Mutational analysis of a minibinder against a Bacillaceae cupin domain protein

The target was a cupin domain-containing protein from Bacillaceae.

Target sequence: MEIKNISDFTNDNKVLKKVVYRTDYSTTVLVKLAPGGEVAEHNHPKHDIFVQVVGGEVKFVVNGEEHELSKDHLLRLEGHEKVSLQNNTEADATVYIILSKQ

Starting binder sequence: SITMKALFEILKEGVEEMKKNGASREEIQEYAYRFGDAAEEVMRRQRQQGQQQQQQEDEEFENMSGDDLGWEYVFFYLDQ

Here is the predicted structure of the unmutated complex.
């Protein structure tokens, strides 16, 4: 059993990306975006992707389509889908991502 | 016997060579994903040959498979 607190994941940059847990079949990642923070377009081959917006608001661009998601929105992506993230707000945003190996 | 950290360093060197040769971001991503596939096959063969990895991996590479290596490189390191 491993217990961690999201508030303990910090850095001095506009973007924090950290692995929280890694098991044989899954990896979980925490993304924090200060105002203006971005994650460049990428995908996750051979994985299913499950996302929760933990706080704030984040623009997700998936296959060229824009989706503004906020606290408690859930998103599922297939591994081939290209995604980018932008925080275009004046508040911090936090996203938790679970990657499950297909 | 090879570790995941060693495979990561080989990937990093390959990406730096691609950058020197003018490869696009898309080409580098595809290379990283294909490298991860090959790395997983190498690790699979080591397990099947009974060669238990008794070497200690650095914490950041614990439980990482070849299927993780490619996308983690892209996600955490490519745009540094």
């Amino acid at each position: 059993m491993e217990i961690k607190n999201i508030s303990d994941f910090t850095n001095d940059n506009k973007v924090l990306k950290k692995v929280v847990y890694r098991t044989d079949y899954s990896t979980t990642v925490l993304v924090k975006l200060a105002p203006g923070g971005e994650v460049a377009e990428h995908n996750h081959p051979k994985h299913d992707i499950f996302v929760q917006v933990v706080g704030g608001e984040v623009k997700f661009v998936v296959n060229g389509e824009e989706h503004e998601l906020s606290k408690d929105h859930l998103l599922r992506l297939e591994g081939h889908e290209k995604v980018s993230l932008q925080n275009n707000t004046e508040a911090d945003a936090t996203v938790y991502i679970i990657l499950s190996k297909q | 016997s090879i570790t995941m950290k060693a495979l990561f360093e080989i990937l990093k060197e390959g990406v730096e060579e691609m950058k020197k040769n003018g490869a696009s971001r898309e080409e580098i991503q595809e290379y990283a994903y294909r490298f991860g596939d090959a790395a997983e096959e190498v690790m699979r063969r080591q397990r099947q040959q009974g060669q238990q990895q008794q070497q200690q991996e650095d914490e950041e590479f614990e439980n990482m498979s070849g299927d993780d290596l490619g996308w983690e490189y892209v996600f955490f390191y490519l745009d540094q």

Nothing was tested at the bench; all structures and effects on binding are model predictions.

In round 1, the binder mutation W71H lowered predicted affinity, and the starting design remained the baseline. In helix 3, W71 had rested against target T27, H44 and L99. Histidine kept H44, met H47 and hydrogen-bonded to the P45 backbone, but gave up T27 and L99, while binder N63 lost its hydrogen bond to target R22. The smaller, more polar ring probably could not cover the same surface.

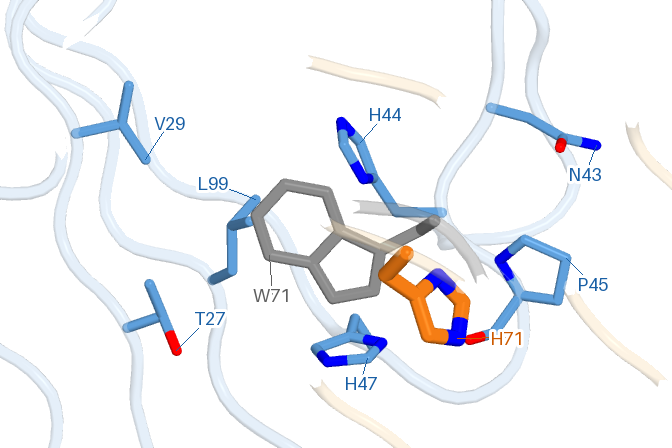
W71H near target T27, H44, P45, H47 and L99, with the old side chain gray, the new one orange and target residues blue. Only one of the repeated predictions is pictured each time, with dashes for its possible hydrogen bonds; the text goes by what most predictions agree on, which may be fewer bonds.

When Y33F/E62Q was introduced in round 2, predicted binding held steady, and the baseline was retained. Without its hydroxyl, the helix 2 ring at position 33 stopped hydrogen-bonding to target N43 but lay against N43 and P45. Loop residue 62 lost its backbone hydrogen bond to target R22. These polar links appeared dispensable.

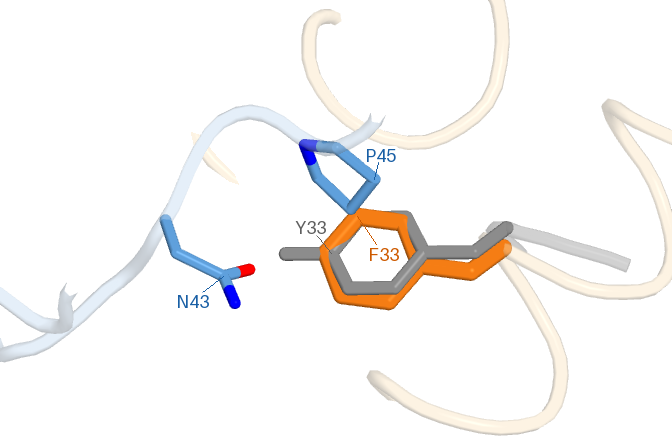
Y33F beside target N43 and P45.

For M4A/Q29M/Y33F in round 3, the binding outlook was positive, and this variant became the baseline. Position 4 in helix 1 had no stable target contact before or after. In helix 2, M29 grazed target E41 and H42 as glutamine had, and also N43, while F33 again traded hydrogen bonds for ring contact. Binder E60 and E62 lost their backbone bonds to target R22. A less polar helix 2 face may have helped, but no single mutation could be credited.

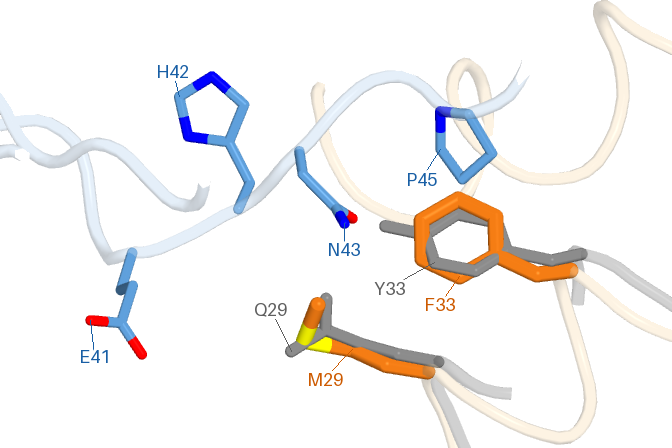
Y33F and Q29M near target E41, H42, N43 and P45.

In round 4, E72N caused a large loss of predicted affinity and was discarded. This helix 3 glutamate had formed a salt bridge with target R22. The short, neutral asparagine only brushed target P45, and the binder adopted a different pose, suggesting that position 72 helped to orient it.

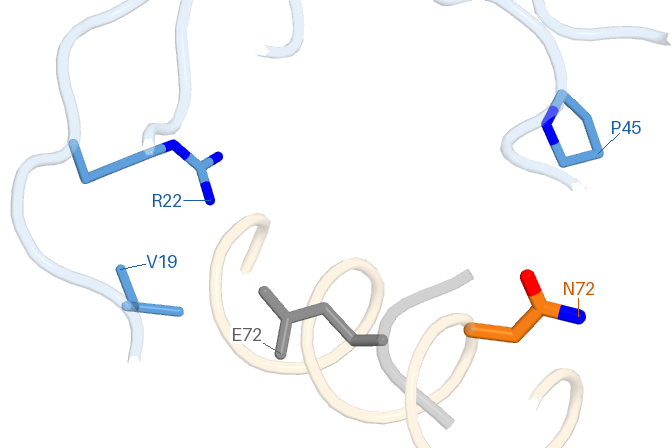
E72N with target V19, R22 and P45.

With M29R/F75D in round 5, predicted binding declined sharply, and no reliable complex was modelled. In the baseline, which was kept, F75 of helix 3 contacted target K17, V29, H42 and H44 and hydrogen-bonded to K17 through its backbone. Aspartate would put a charge into this partly nonpolar site, although arginine at the more peripheral position 29 may also have contributed.

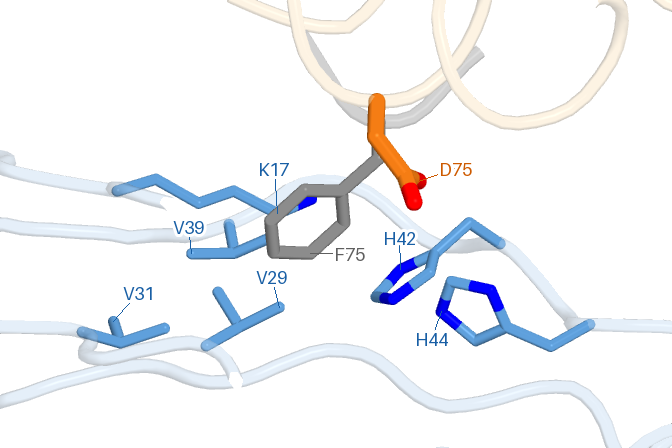
F75D among target K17, V29, V31, V39, H42 and H44.

The outlook for E60R in round 6 was strongly negative, and it was dropped. Loop residue E60 had only skimmed target R22, whereas R60 made a backbone hydrogen bond to it, so the contacts did not explain the result. Reversing the charge near a target arginine may have been unfavorable.

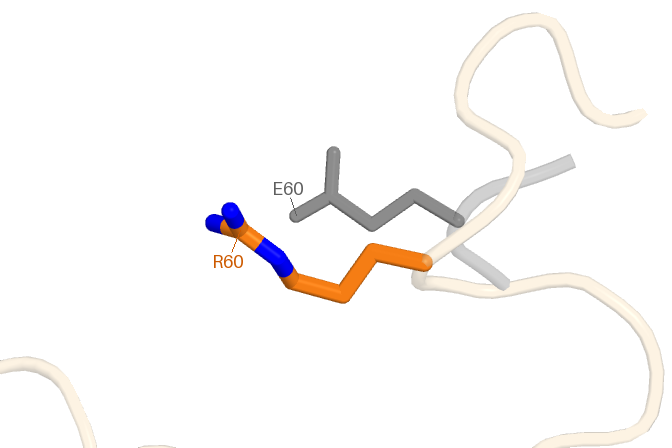
E60R, with no target residue close enough to be drawn.

In round 7, A6E/E72Y raised predicted affinity and was carried forward. Position 6 in helix 1 stayed clear of the target. Y72 exchanged the salt bridge for light contact with target V19 and R22, and binder E60 and E62 regained their backbone bonds to R22. The salt bridge was therefore not essential. Glutamate and tyrosine may both have had a reach that asparagine lacked, although the effect of E72Y was not separated from that of A6E.

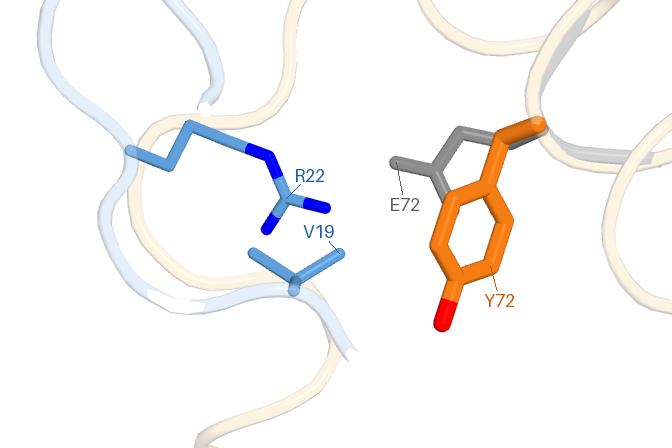
E72Y beside target V19 and R22.

Introducing E26K in round 8 left predicted binding about the same, and the baseline stood. The mutation removed a salt bridge from helix 2 to target K82, and the lysine found no lasting partner. That ion pair was probably exposed to water and worth little.

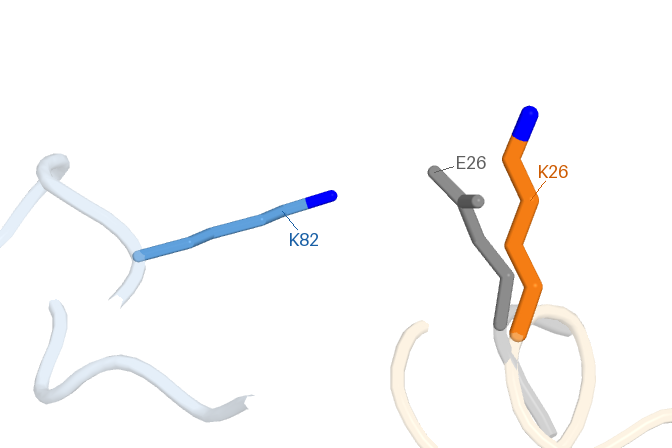
E26K near target K82.

For F76L in round 9, the binding outlook was negative, so phenylalanine was kept. F76 in helix 3 had spanned target K17, K18 and V19, while leucine reached only K17. Binder Y72 settled more closely against target V19, but apparently did not make up for the missing ring.

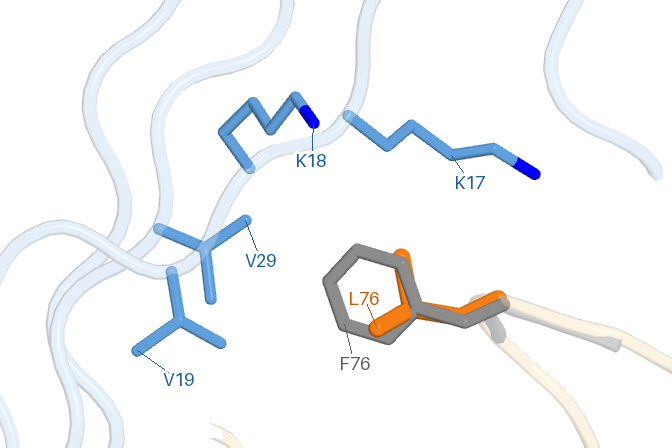
F76L with target K17, K18, V19 and V29.

In round 10, F33N/E62R gave roughly unchanged predicted affinity and was not adopted. N33 lost contact with target N43 but retained P45. R62 preserved the hydrogen bond to target R22, which, being made by the backbone, did not require a particular side chain.

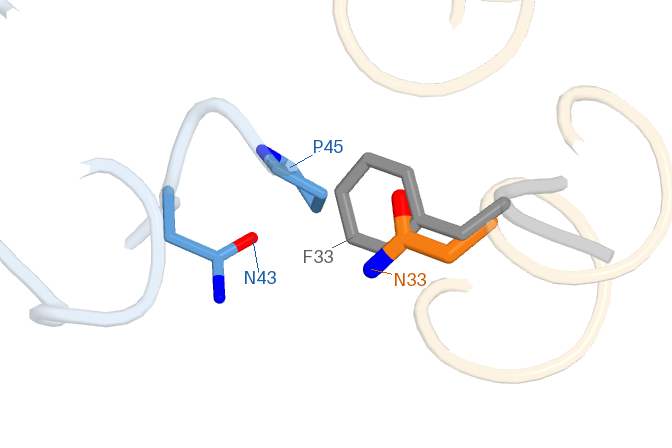
F33N beside target N43 and P45.

When F33R was introduced in round 11, predicted binding again held steady, leaving the baseline in place. Arginine likewise kept target P45 and released N43, while binder M29 and F75 gained contact with target H42 and V39, respectively. Position 33 thus seemed not to need an aromatic ring.

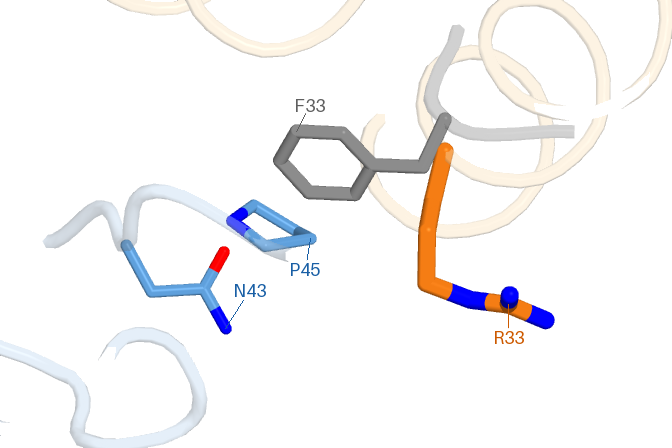
F33R beside target N43 and P45.

The outlook for G36A in round 12 was positive, and it joined the baseline. Neither residue made sustained contact with the target. Alanine favors helix formation more than glycine does, so it may have steadied helix 2. Binder F75 also gained contact with target V39, but the same contact had brought no benefit in round 11.

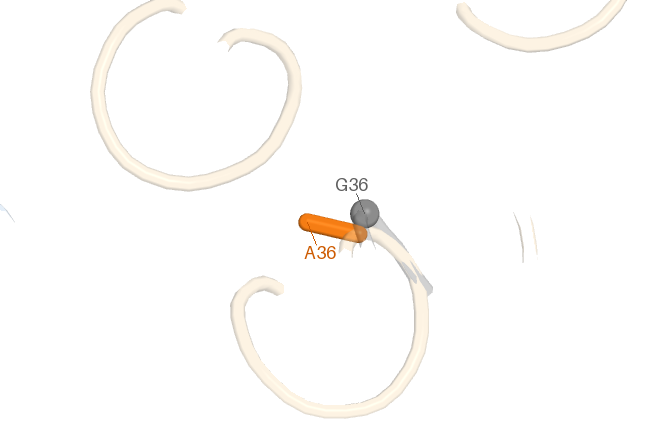
G36A, with no target residue near enough to be shown.

In round 13, D37E produced a large drop in predicted affinity and was rejected. D37 in helix 2 had formed a salt bridge with target K46, which glutamate only grazed, and binder F75 lost target V39. Because the charge was unchanged, the extra methylene probably misplaced the carboxylate.

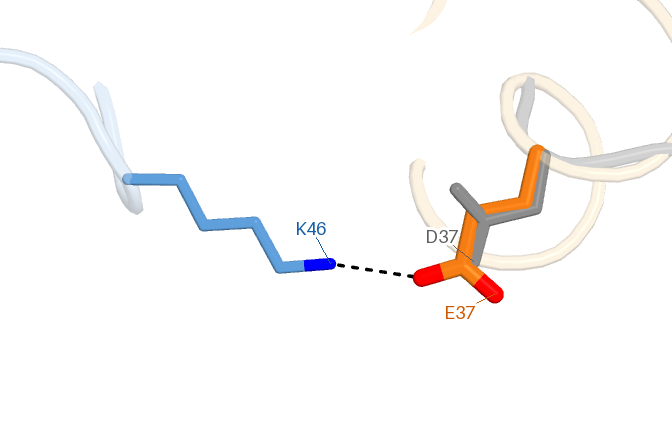
D37E near target K46, with the old binder superimposed on the new pose.

With M29L/M64R/F75E in round 14, predicted binding fell steeply, and the variant was set aside with no dependable binding mode. In the baseline, M29 lay against target H42, loop residue M64 against R22, and F75 against K17, V29, V39 and H42. A carboxylate beside the valines and an arginine beside R22 were both plausible liabilities.

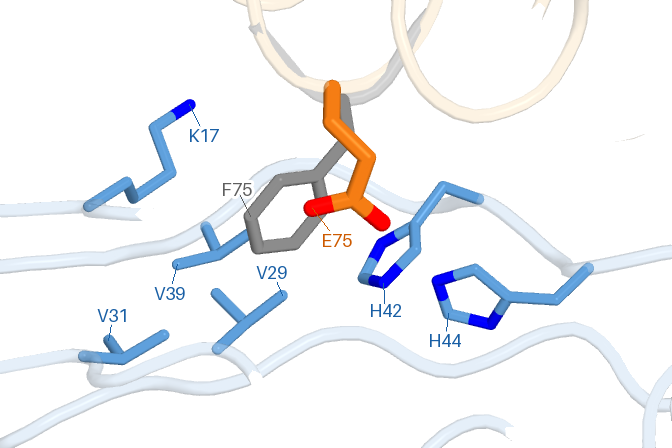
F75E superimposed on the earlier design's pose, among target K17, V29, V31, V39, H42 and H44.

For R25K/N63W/D67N in round 15, the outlook was strongly negative, and the baseline was unchanged. In helix 2, K25 lost the arginine's hydrogen bond to the target E41 backbone. In the loop, W63 still touched target R22 but lost T23 and the hydrogen bond to the R22 backbone, and binder E60 and E62 also let go of R22. In helix 3, neutral N67 could not maintain the salt bridge to target K46. The cost could not be divided among these losses.

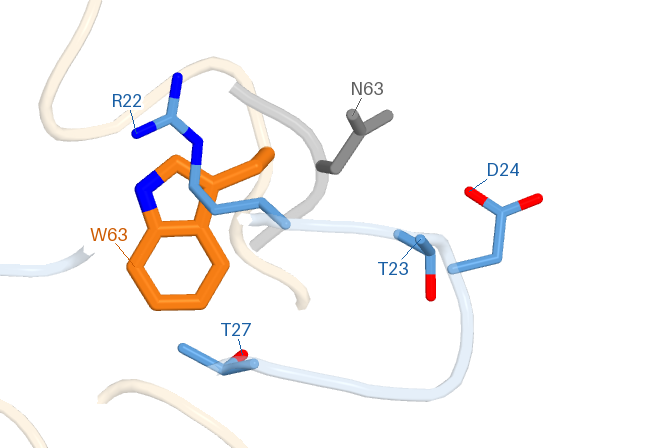
N63W near target R22, T23, D24 and T27.

In round 16, I28V/Y31F/F33N reduced predicted affinity and was not kept. Positions 28 and 31 in helix 2 had no persistent target contact in either form, and N33 again held only target P45. Since F33N had been tolerated in round 10, the other mutations may have disturbed the binder's own packing, though this was not isolated.

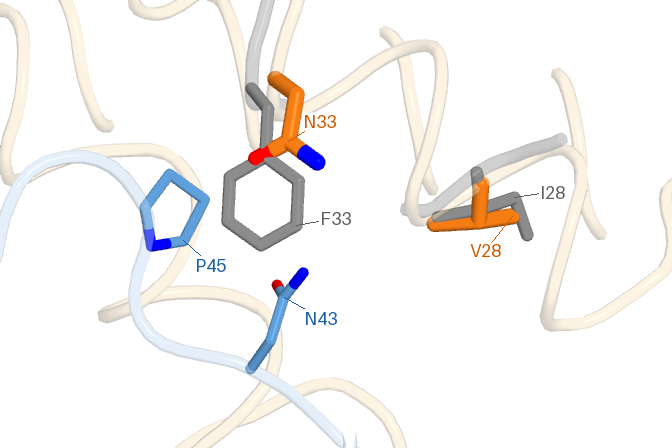
F33N and I28V, with target N43 and P45.

When Y72F/D79Q was introduced in round 17, predicted binding declined greatly, no credible pose emerged, and the baseline was retained. Y72 had only lightly touched target V19 and R22, and D79, in the terminal loop, had brushed A40. Such slight contacts did not explain why removing a hydroxyl and a negative charge cost so much.

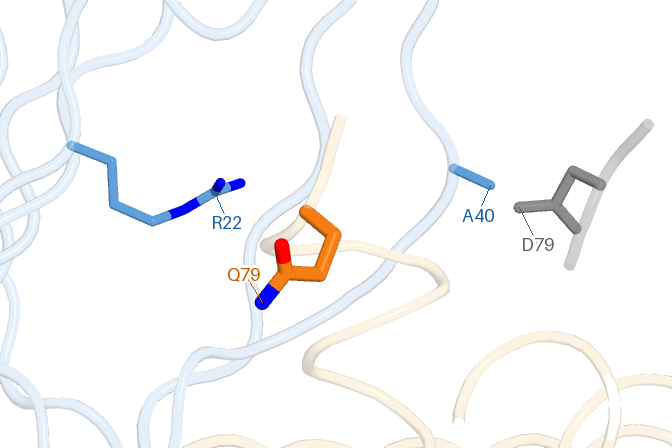
D79Q superimposed on the earlier design's pose, with target R22 and A40.

The outlook for R25Q/M64I/F75K in round 18 was strongly negative, and the variant, which could not be placed reliably on the target, was discarded. It replaced the arginine bonded to target E41, the methionine against R22 and the ring beside V29 and V39. Every variant with a charge at position 75 had lost a defined pose, consistent with a need for a nonpolar residue, although each carried other mutations.

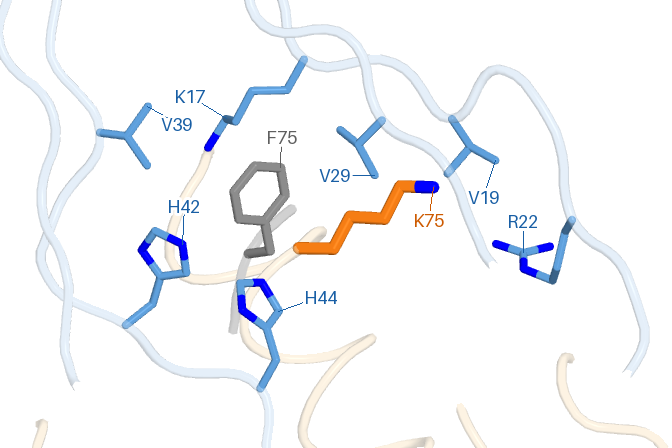
F75K superimposed on the earlier design's pose, among target K17, V19, R22, V29, V39, H42 and H44.

In round 19, V74E led to a large loss of predicted affinity and was not retained. V74 in helix 3 had just reached target H42. Glutamate made fuller contact with H42 and hydrogen-bonded to the target N43 backbone, while binder F33 lost N43. The cost of partly burying a charge may have outweighed the new contacts.

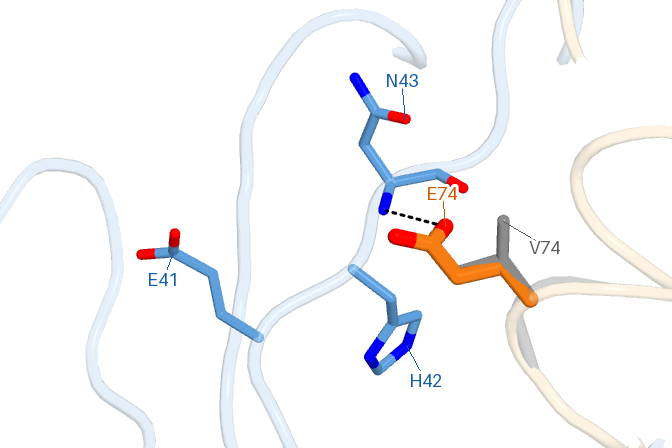
V74E near target E41, H42 and N43.

The best design overall came from round 12 and carried M4A/A6E/Q29M/Y33F/G36A/E72Y. Its predicted binding was far better than that of the starting design, and its interface was modelled with confidence.

Final binder sequence: SITAKELFEILKEGVEEMKKNGASREEIMEYAFRFADAAEEVMRRQRQQGQQQQQQEDEEFENMSGDDLGWYYVFFYLDQ

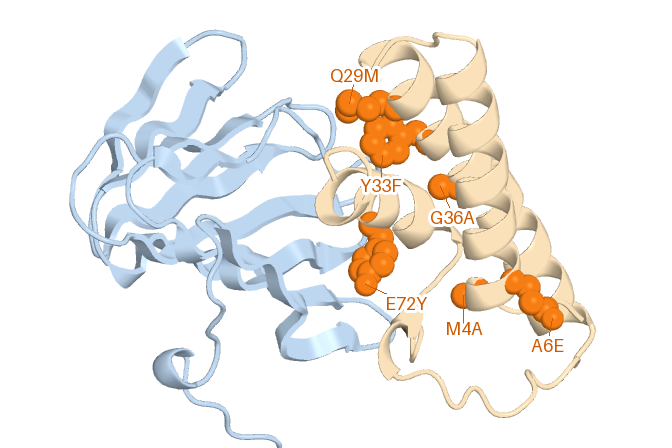
The final complex, with the target pale blue, the binder pale orange and side chains that differ from the start as orange spheres.

Overall, the predictions favored large aromatic residues on binder helix 3: W71 against target T27, H44 and L99, F75 against K17, V29, V39 and H42, and F76 along K17 to V19. Around these, the preferred design placed acids at target lysines, with D37 and D67 at K46 and D68 at K101. Binder R25 bonded to the target E41 backbone, and binder loop residues E60 and E62 to M64 gathered around target R22, largely through hydrogen bonds involving backbone atoms. Alanine was favored over glycine at binder position 36, and tyrosine or glutamate over asparagine at 72, while positions 26, 33 and 62 tolerated change.

The predictions argued against smaller side chains at binder positions 71 and 76, a longer acid at 37, arginine at 60, glutamate at 74 and, less directly, either charge at 75. An added hydrogen bond did not in itself improve predicted binding; nonpolar coverage and well-placed charges appeared to matter more.